# Designing a minibinder for a bacterial ArsR-family regulator

The target is a bacterial DNA-binding transcriptional regulator of the ArsR family.

Target sequence: MSARPKSNSRPAETSSPQPGPAGVFAALGDETRLRLVAVLCVGGAVSISQLTATTDITRQAVTKHLHVLADAGLVHHVKVGRERLWQFDPQQLDEARRSLDLIAQQWDQALGRLKASLEAEET

Starting binder sequence: SNLSKRNKRILKELLRIFLMFLKKAKRLGSAEIATFASVQFLLAIPEFGLPITADQFMSMVRISRKGVEEDLSDQEIIDEVFRENGFDHD

Every structure and outcome here comes from a predictive model, and no binding was measured.

## The binder's second and third helices

What happens with F36M, which replaces a ring in the binder's helix 2 that lies against the target's F25, R97, L100, I103, A104 and W107? The candidate scores above the starting design, and the edit is kept. Methionine gives up A104 and W107 but reaches L93 and A96. Its flexible chain probably fits this largely nonpolar pocket better than a rigid ring.

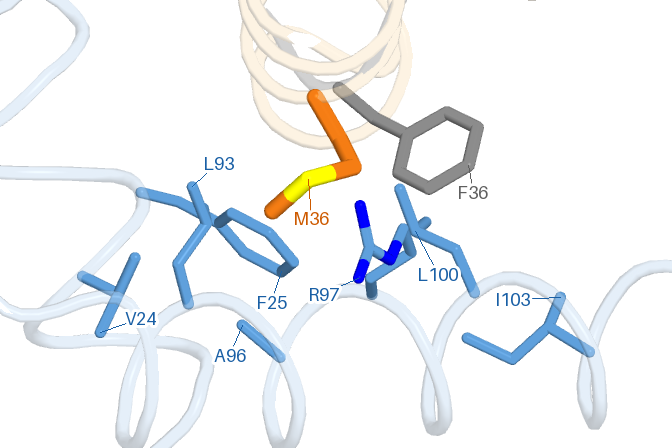
F36M near the target's F25, L93, A96, R97 and L100, with the old side chain gray, the new one orange and target residues blue. Dashes in these pictures mark polar contacts in a single prediction; some don't hold up in repeat predictions, and the text doesn't count them.

How does M58Y fare in helix 3, where methionine rests on the target's E31, L34 and R35? It comes out behind the best design so far in the prediction. Tyrosine hydrogen-bonds to E31 but loses L34, suggesting that an exposed polar bond does not repay the lost hydrophobic packing.

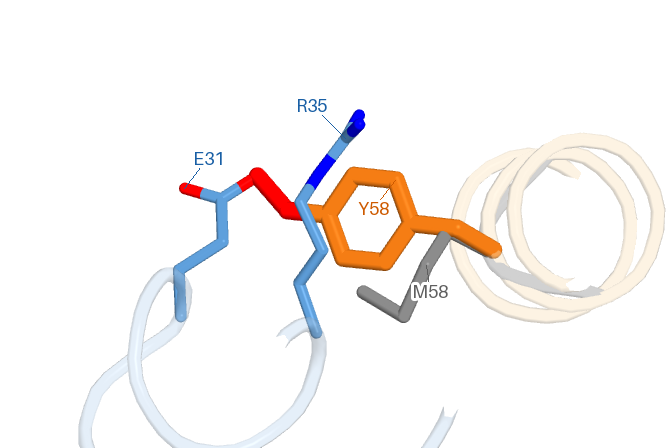
M58Y beside the target's E31 and R35, with the old binder overlaid on the new pose.

Consider E32I/L43Y: what follows when the binder's E32, touching the target's F25, changes together with L43, touching the target's F88 and L93? The calculation strongly disfavors the pair. It finds no reliable placement for the binder, so there are no new contacts to interpret, and either edit could be responsible.

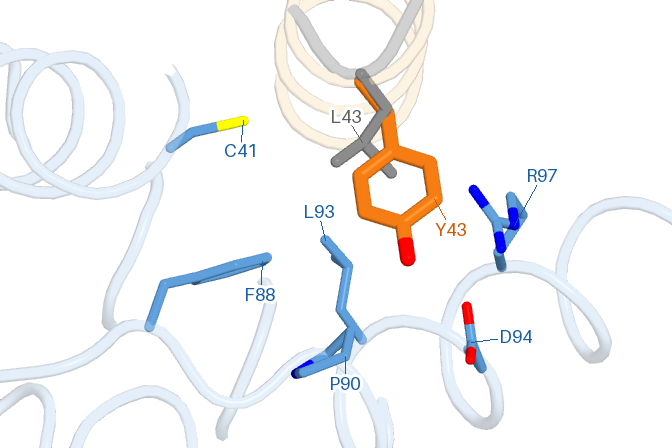
L43Y near the target's C41, F88, P90 and L93, with the variant placed in the earlier design's pose.

What does N7H/M36F do, changing a helix 1 residue with no lasting target contact and replacing the methionine that touches the target's F25, L93, A96, R97 and L100? This candidate scores below the best design so far. H7 makes no lasting contact either, while F36 shifts toward the target's A104 and W107, away from F25, L93 and A96. New hydrogen bonds from the binder's R9 and Q40 to the target's S117 and R97 do not compensate. Given the first candidate, losing methionine is the likely cause.

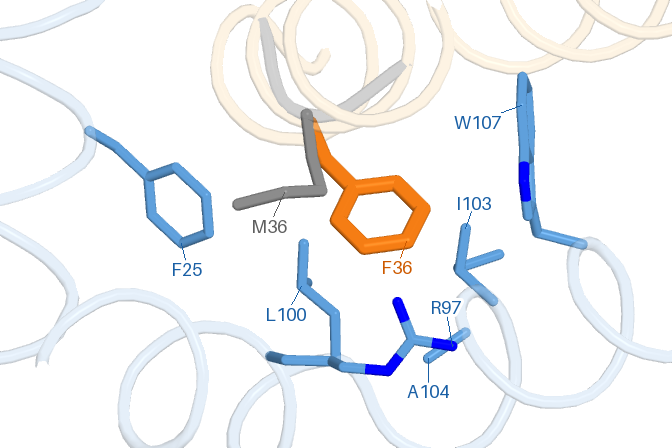
M36F among the target's F25, R97, L100, I103, A104 and W107, with the old binder overlaid on the new pose.

And L43W alone, enlarging the leucine that sits against the target's F88 and L93? It is predicted to diminish binding. Tryptophan keeps F88 but trades L93 for P90, perhaps because the ring is too broad to settle where leucine does.

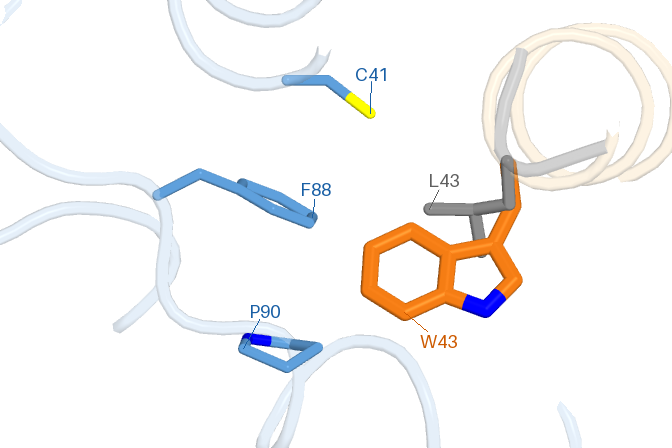
L43W by the target's C41, F88 and P90, with the old binder overlaid on the new pose.

## Around the target's L34, F88 and W107

The binder's K24 now has no persistent target contact, and its V39 touches only the target's L93. What comes of K24T/V39M? The pair comes out ahead in the prediction, and both edits are carried forward. T24 merely grazes the target's I103, whereas M39 extends to the target's L28, V37 and F88 while keeping L93. Filling that hydrophobic space is a plausible reason, though two edits came together.

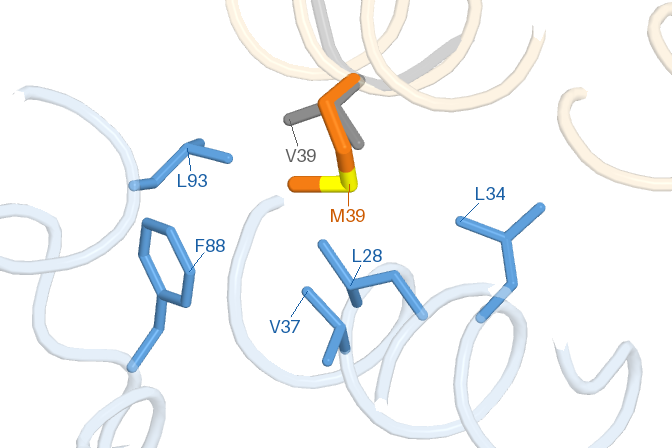
V39M among the target's L28, L34, V37, F88 and L93, with the old binder overlaid on the new pose.

What if M39V then shortens that side chain, which spans the target's L28, V37, F88 and L93, while T24 stays? The calculation disfavors it. Valine again reaches only L93. This isolates a benefit of methionine, most likely its greater reach, so M39 remains.

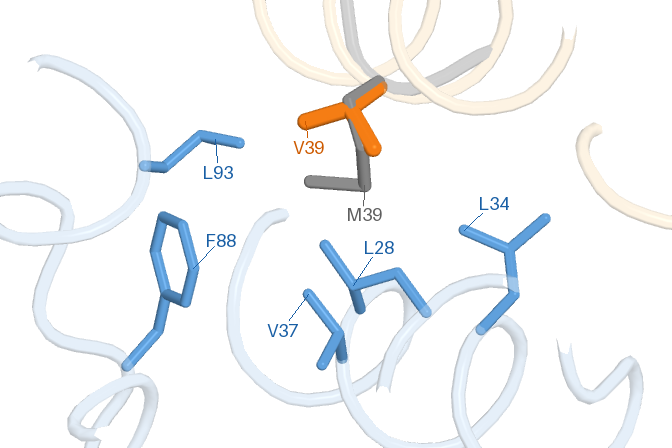
M39V with the target's L28, L34, V37, F88 and L93.

What is the effect of S38N, at a helix 2 serine that makes no regular contact with the target? It is predicted to boost binding and joins the best design so far. Asparagine rests against the target's L34. The slightly longer side chain may cover the edge of that hydrophobic patch while leaving its amide accessible to water.

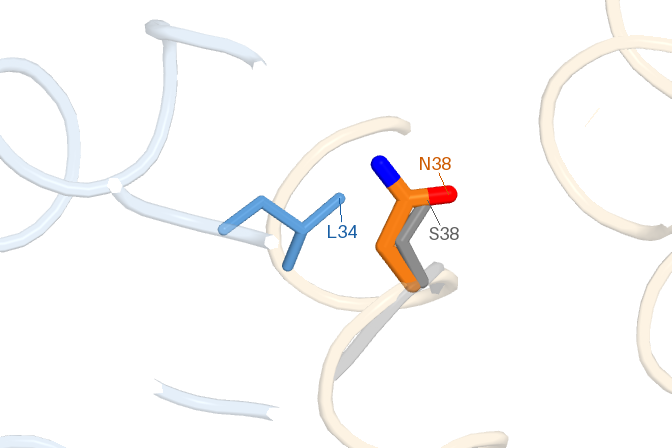
S38N next to the target's L34.

How does F21Y/L43Y compare, given that the binder's F21 lies on the target's I103, Q106 and W107, and its L43 on F88? The candidate scores far below the best design so far. Y21 keeps its neighbors and hydrogen-bonds to the backbone of W107. Y43 adds the target's P90 and L93, but the binder's M39 loses F88. A ring at 43 may crowd M39, which would fit the poor showing of the earlier rings there, although Y21 could share the blame.

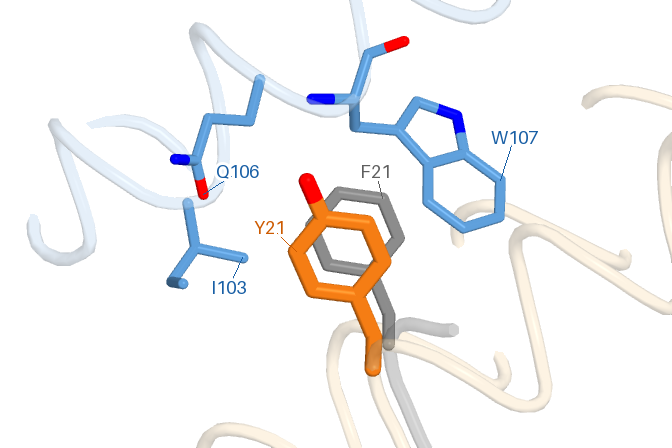
F21Y alongside the target's I103, Q106 and W107.

Where does Q40S leave the design, shortening a helix 2 glutamine that touches the target's R97 and W107? It comes out behind in the prediction. Serine retains only W107 and is probably too short to cover as much of this surface.

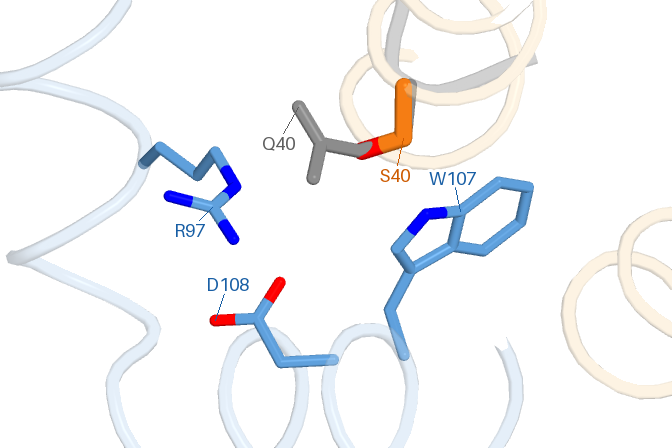
Q40S near the target's R97, W107 and D108.

## The first helix and the periphery

The binder's I17 meets the target's W107 and A110, and its A54 meets the target's A38 and V39. What does I17M/A54L bring? It is heavily disfavored by the calculation, which cannot settle on a bound arrangement. Leucine might overfill the space that alanine occupies between helices, but this candidate cannot separate the edits.

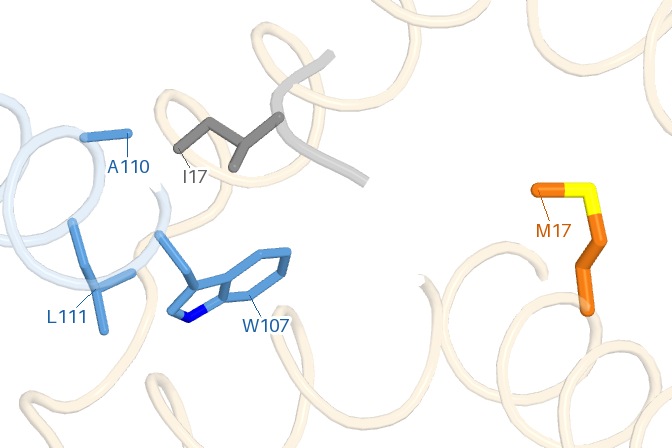
I17M near the target's W107, A110 and L111, with the variant placed in the earlier design's pose.

What about Q75E, which adds a negative charge in helix 4 at a position with no sustained target contact? It scores about level with the best design so far and is not kept. E75 also stays clear of the target, which probably explains the tie. The binder's L43 loses the target's F88, with no evident cost.

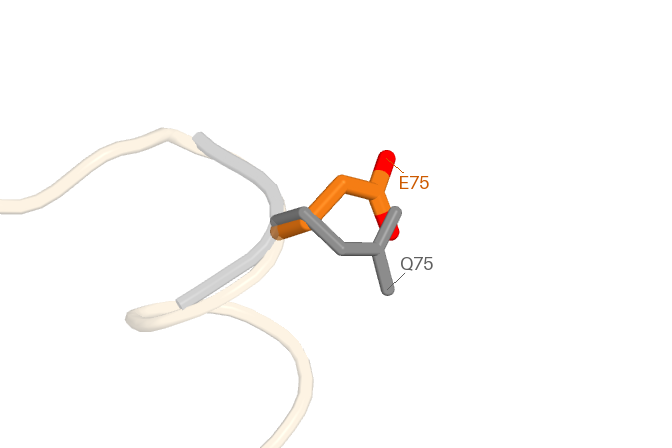
Q75E, with no target residue near enough to be drawn.

How does the model respond to R6M/E32D, altering the binder's R6, which forms a salt bridge with the target's E122, and its E32, which leans on the target's F25? The pair falls far behind in the prediction, and no dependable complex emerges. Methionine cannot form the salt bridge, and aspartate has less reach than glutamate. Both candidates that alter E32 lack a reliable placement, which casts suspicion on that position, but each carries another edit.

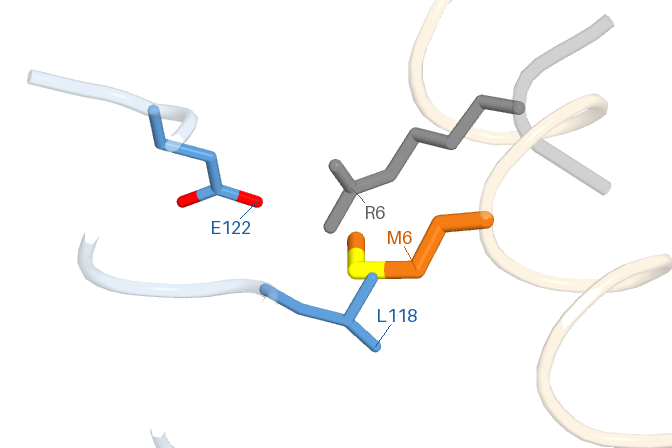
R6M near the target's L118 and E122, with the variant placed in the earlier design's pose.

What results from F21L/L28E, replacing the ring against the target's I103, Q106 and W107 along with a helix 1 leucine that has no stable target contact? The calculation favors this candidate, and both edits are kept. L21 holds the same neighbors, and E28 stays off the interface. Elsewhere, the binder's L14 gains the target's W107 and its I45 gains the target's V42. A smaller residue at 21 may let the helices sit closer, while glutamate may suit an exposed position, so the credit is unresolved.

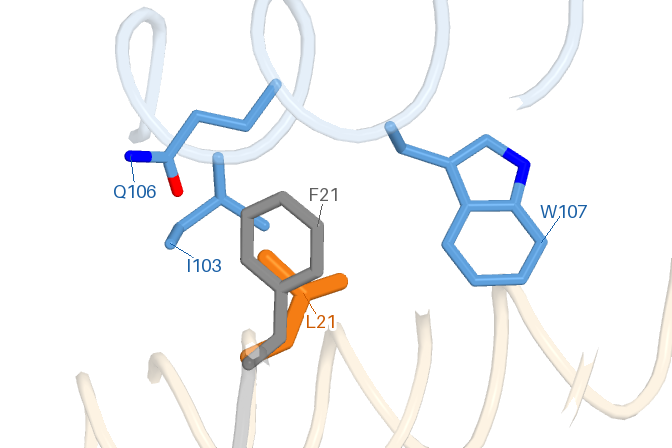
F21L against the target's I103, Q106 and W107.

## The target's W107 and the flanking helices

The binder's I17 touches the target's W107 and A110, while its Q40 now touches only W107. What does I17V/Q40M change? The prediction puts it roughly even with the best design so far, and neither edit is kept. V17 holds the same contacts, M40 adds the target's R97, and the binder's F41 reaches W107. However, the binder's R6 loses its salt bridge to the target's E121, and its L21 loses the target's Q106. These gains and losses may cancel.

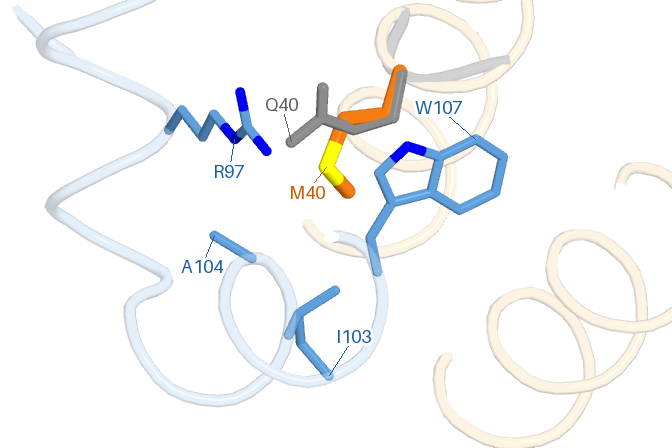
Q40M among the target's R97, I103, A104 and W107.

How does I17M do by itself, at that same spot against the target's W107 and A110? Predicted binding is essentially unchanged, so isoleucine stays. Methionine adds the target's L111, while the binder's L21 loses Q106. The position seems to accept several aliphatic shapes. This makes A54L the likelier source of the earlier pair's large drop, although the surrounding design has changed since.

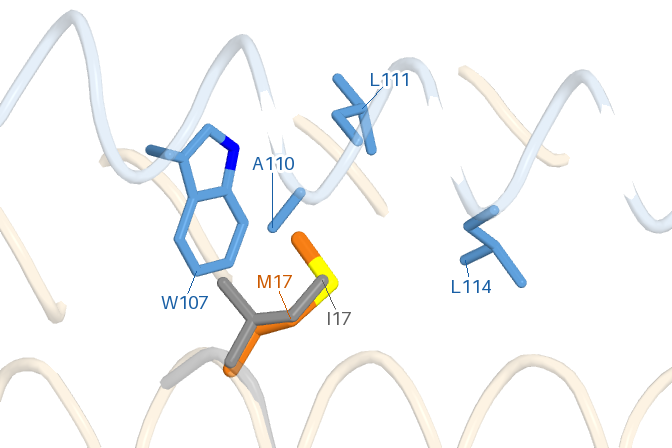
I17M beside the target's W107, A110, L111 and L114.

What happens when Q40I/D55G replaces both the glutamine on the target's W107 and the helix 3 aspartate that forms a salt bridge with the target's R35? The candidate scores below the best design so far. I40 touches R97 as well as W107, but G55 only brushes R35, and the binder's L14 loses W107. The missing salt bridge and glycine's tendency to weaken helices are plausible causes, though the branched isoleucine may contribute.

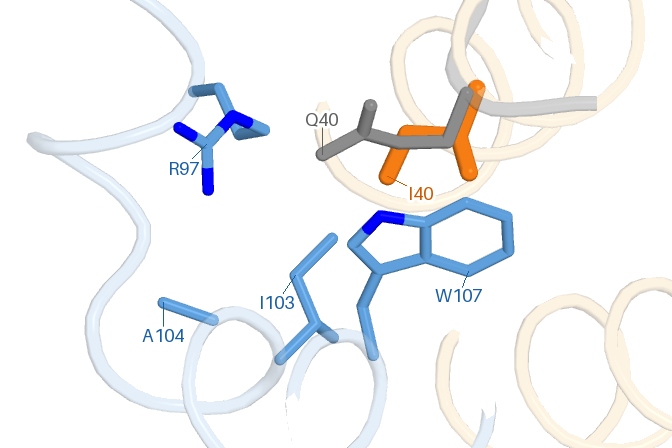
Q40I near the target's R97, I103, A104 and W107.

What follows from L42R, at a helix 2 leucine nestled against the target's V37, A38 and C41? It is predicted to diminish binding sharply. Arginine stays on A38 and hydrogen-bonds to its backbone, but leaves V37 and C41. The binder's L43 picks up C41, while its R6, L14 and M39 lose the target's E121, W107 and F88, respectively. A charge on this nonpolar patch probably unsettles the wider interface.

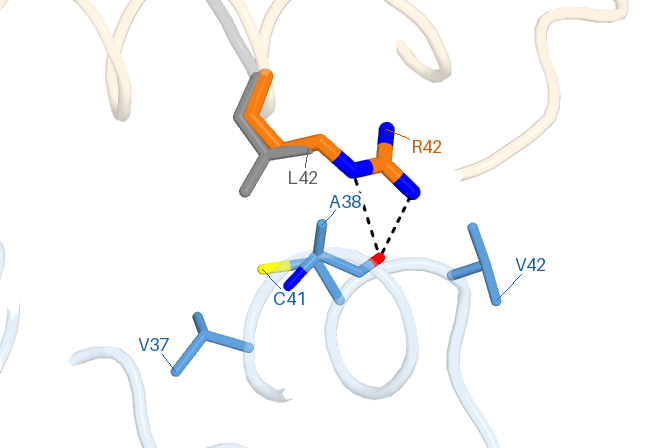
L42R facing the target's V37, A38, C41 and V42.

And R9K, where the binder's arginine hydrogen-bonds to the target's S117 and forms a salt bridge with E121? The calculation shows no real preference, and R9 is retained. Lysine keeps the salt bridge without the bond to S117, while the binder's L21 and I45 lose the target's Q106 and V42. The positive charge appears to matter more than the extra hydrogen bond.

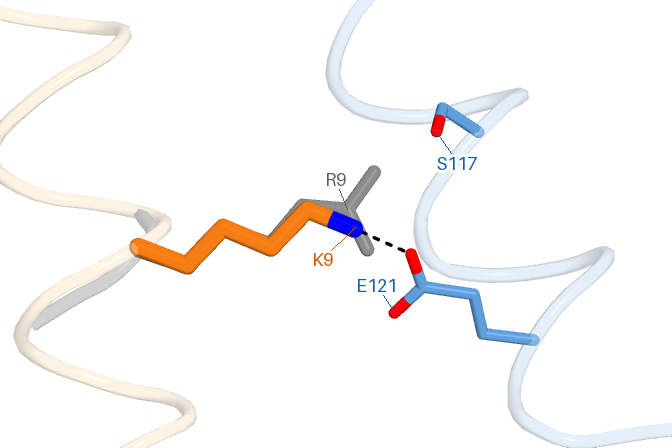
R9K near the target's S117 and E121.

## What the predictions favor against this target

The best design overall carries F21L/K24T/L28E/F36M/S38N/V39M. It scores far above the starting design, with a confidently predicted interface.

Final binder sequence: SNLSKRNKRILKELLRIFLMLLKTAKREGSAEIATMANMQFLLAIPEFGLPITADQFMSMVRISRKGVEEDLSDQEIIDEVFRENGFDHD

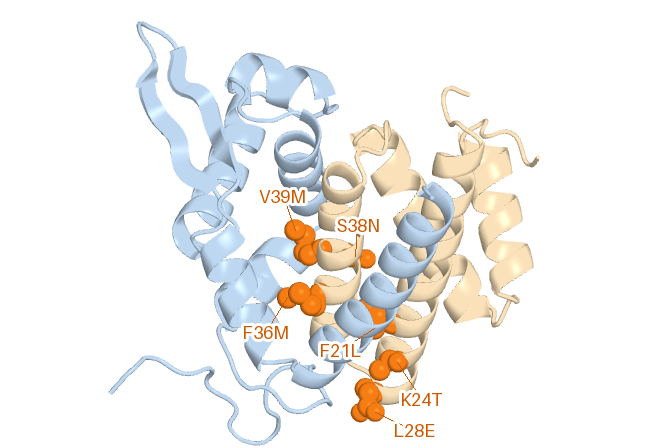
The final complex, with the target pale blue, the binder pale orange and the side chains that differ from the start as orange spheres.

The predictions favor a hydrophobic center built on the binder's helix 2. Flexible methionine suits position 36, against the target's F25, L93, A96, R97 and L100, and position 39, against the target's L28, V37, F88 and L93. Leucine is preferred at 42 and 43, asparagine over serine at 38, and a side chain longer than serine at 40.

Along the target's last helix, aliphatic residues at binder positions 14, 17 and 21 cover W107, with some freedom at 17. The binder's F48, never varied, covers the target's L111, L114 and L118. In helix 3, the predictions favor M58 over tyrosine and probably a small residue at 54.

Complementary charges line the edges: the binder's R6 and R9 face the target's E121 and E122, its E47 faces K115, and its D55 faces R35. Lysine serves about as well at 9.

The calculations argue against arginine at 42, large rings at 43, phenylalanine at 36, and trading hydrophobic packing for a hydrogen bond. Changes to the binder's R6, E32 and D55 also warrant caution, though they are disfavored only in combination with other edits, the only way they are tried.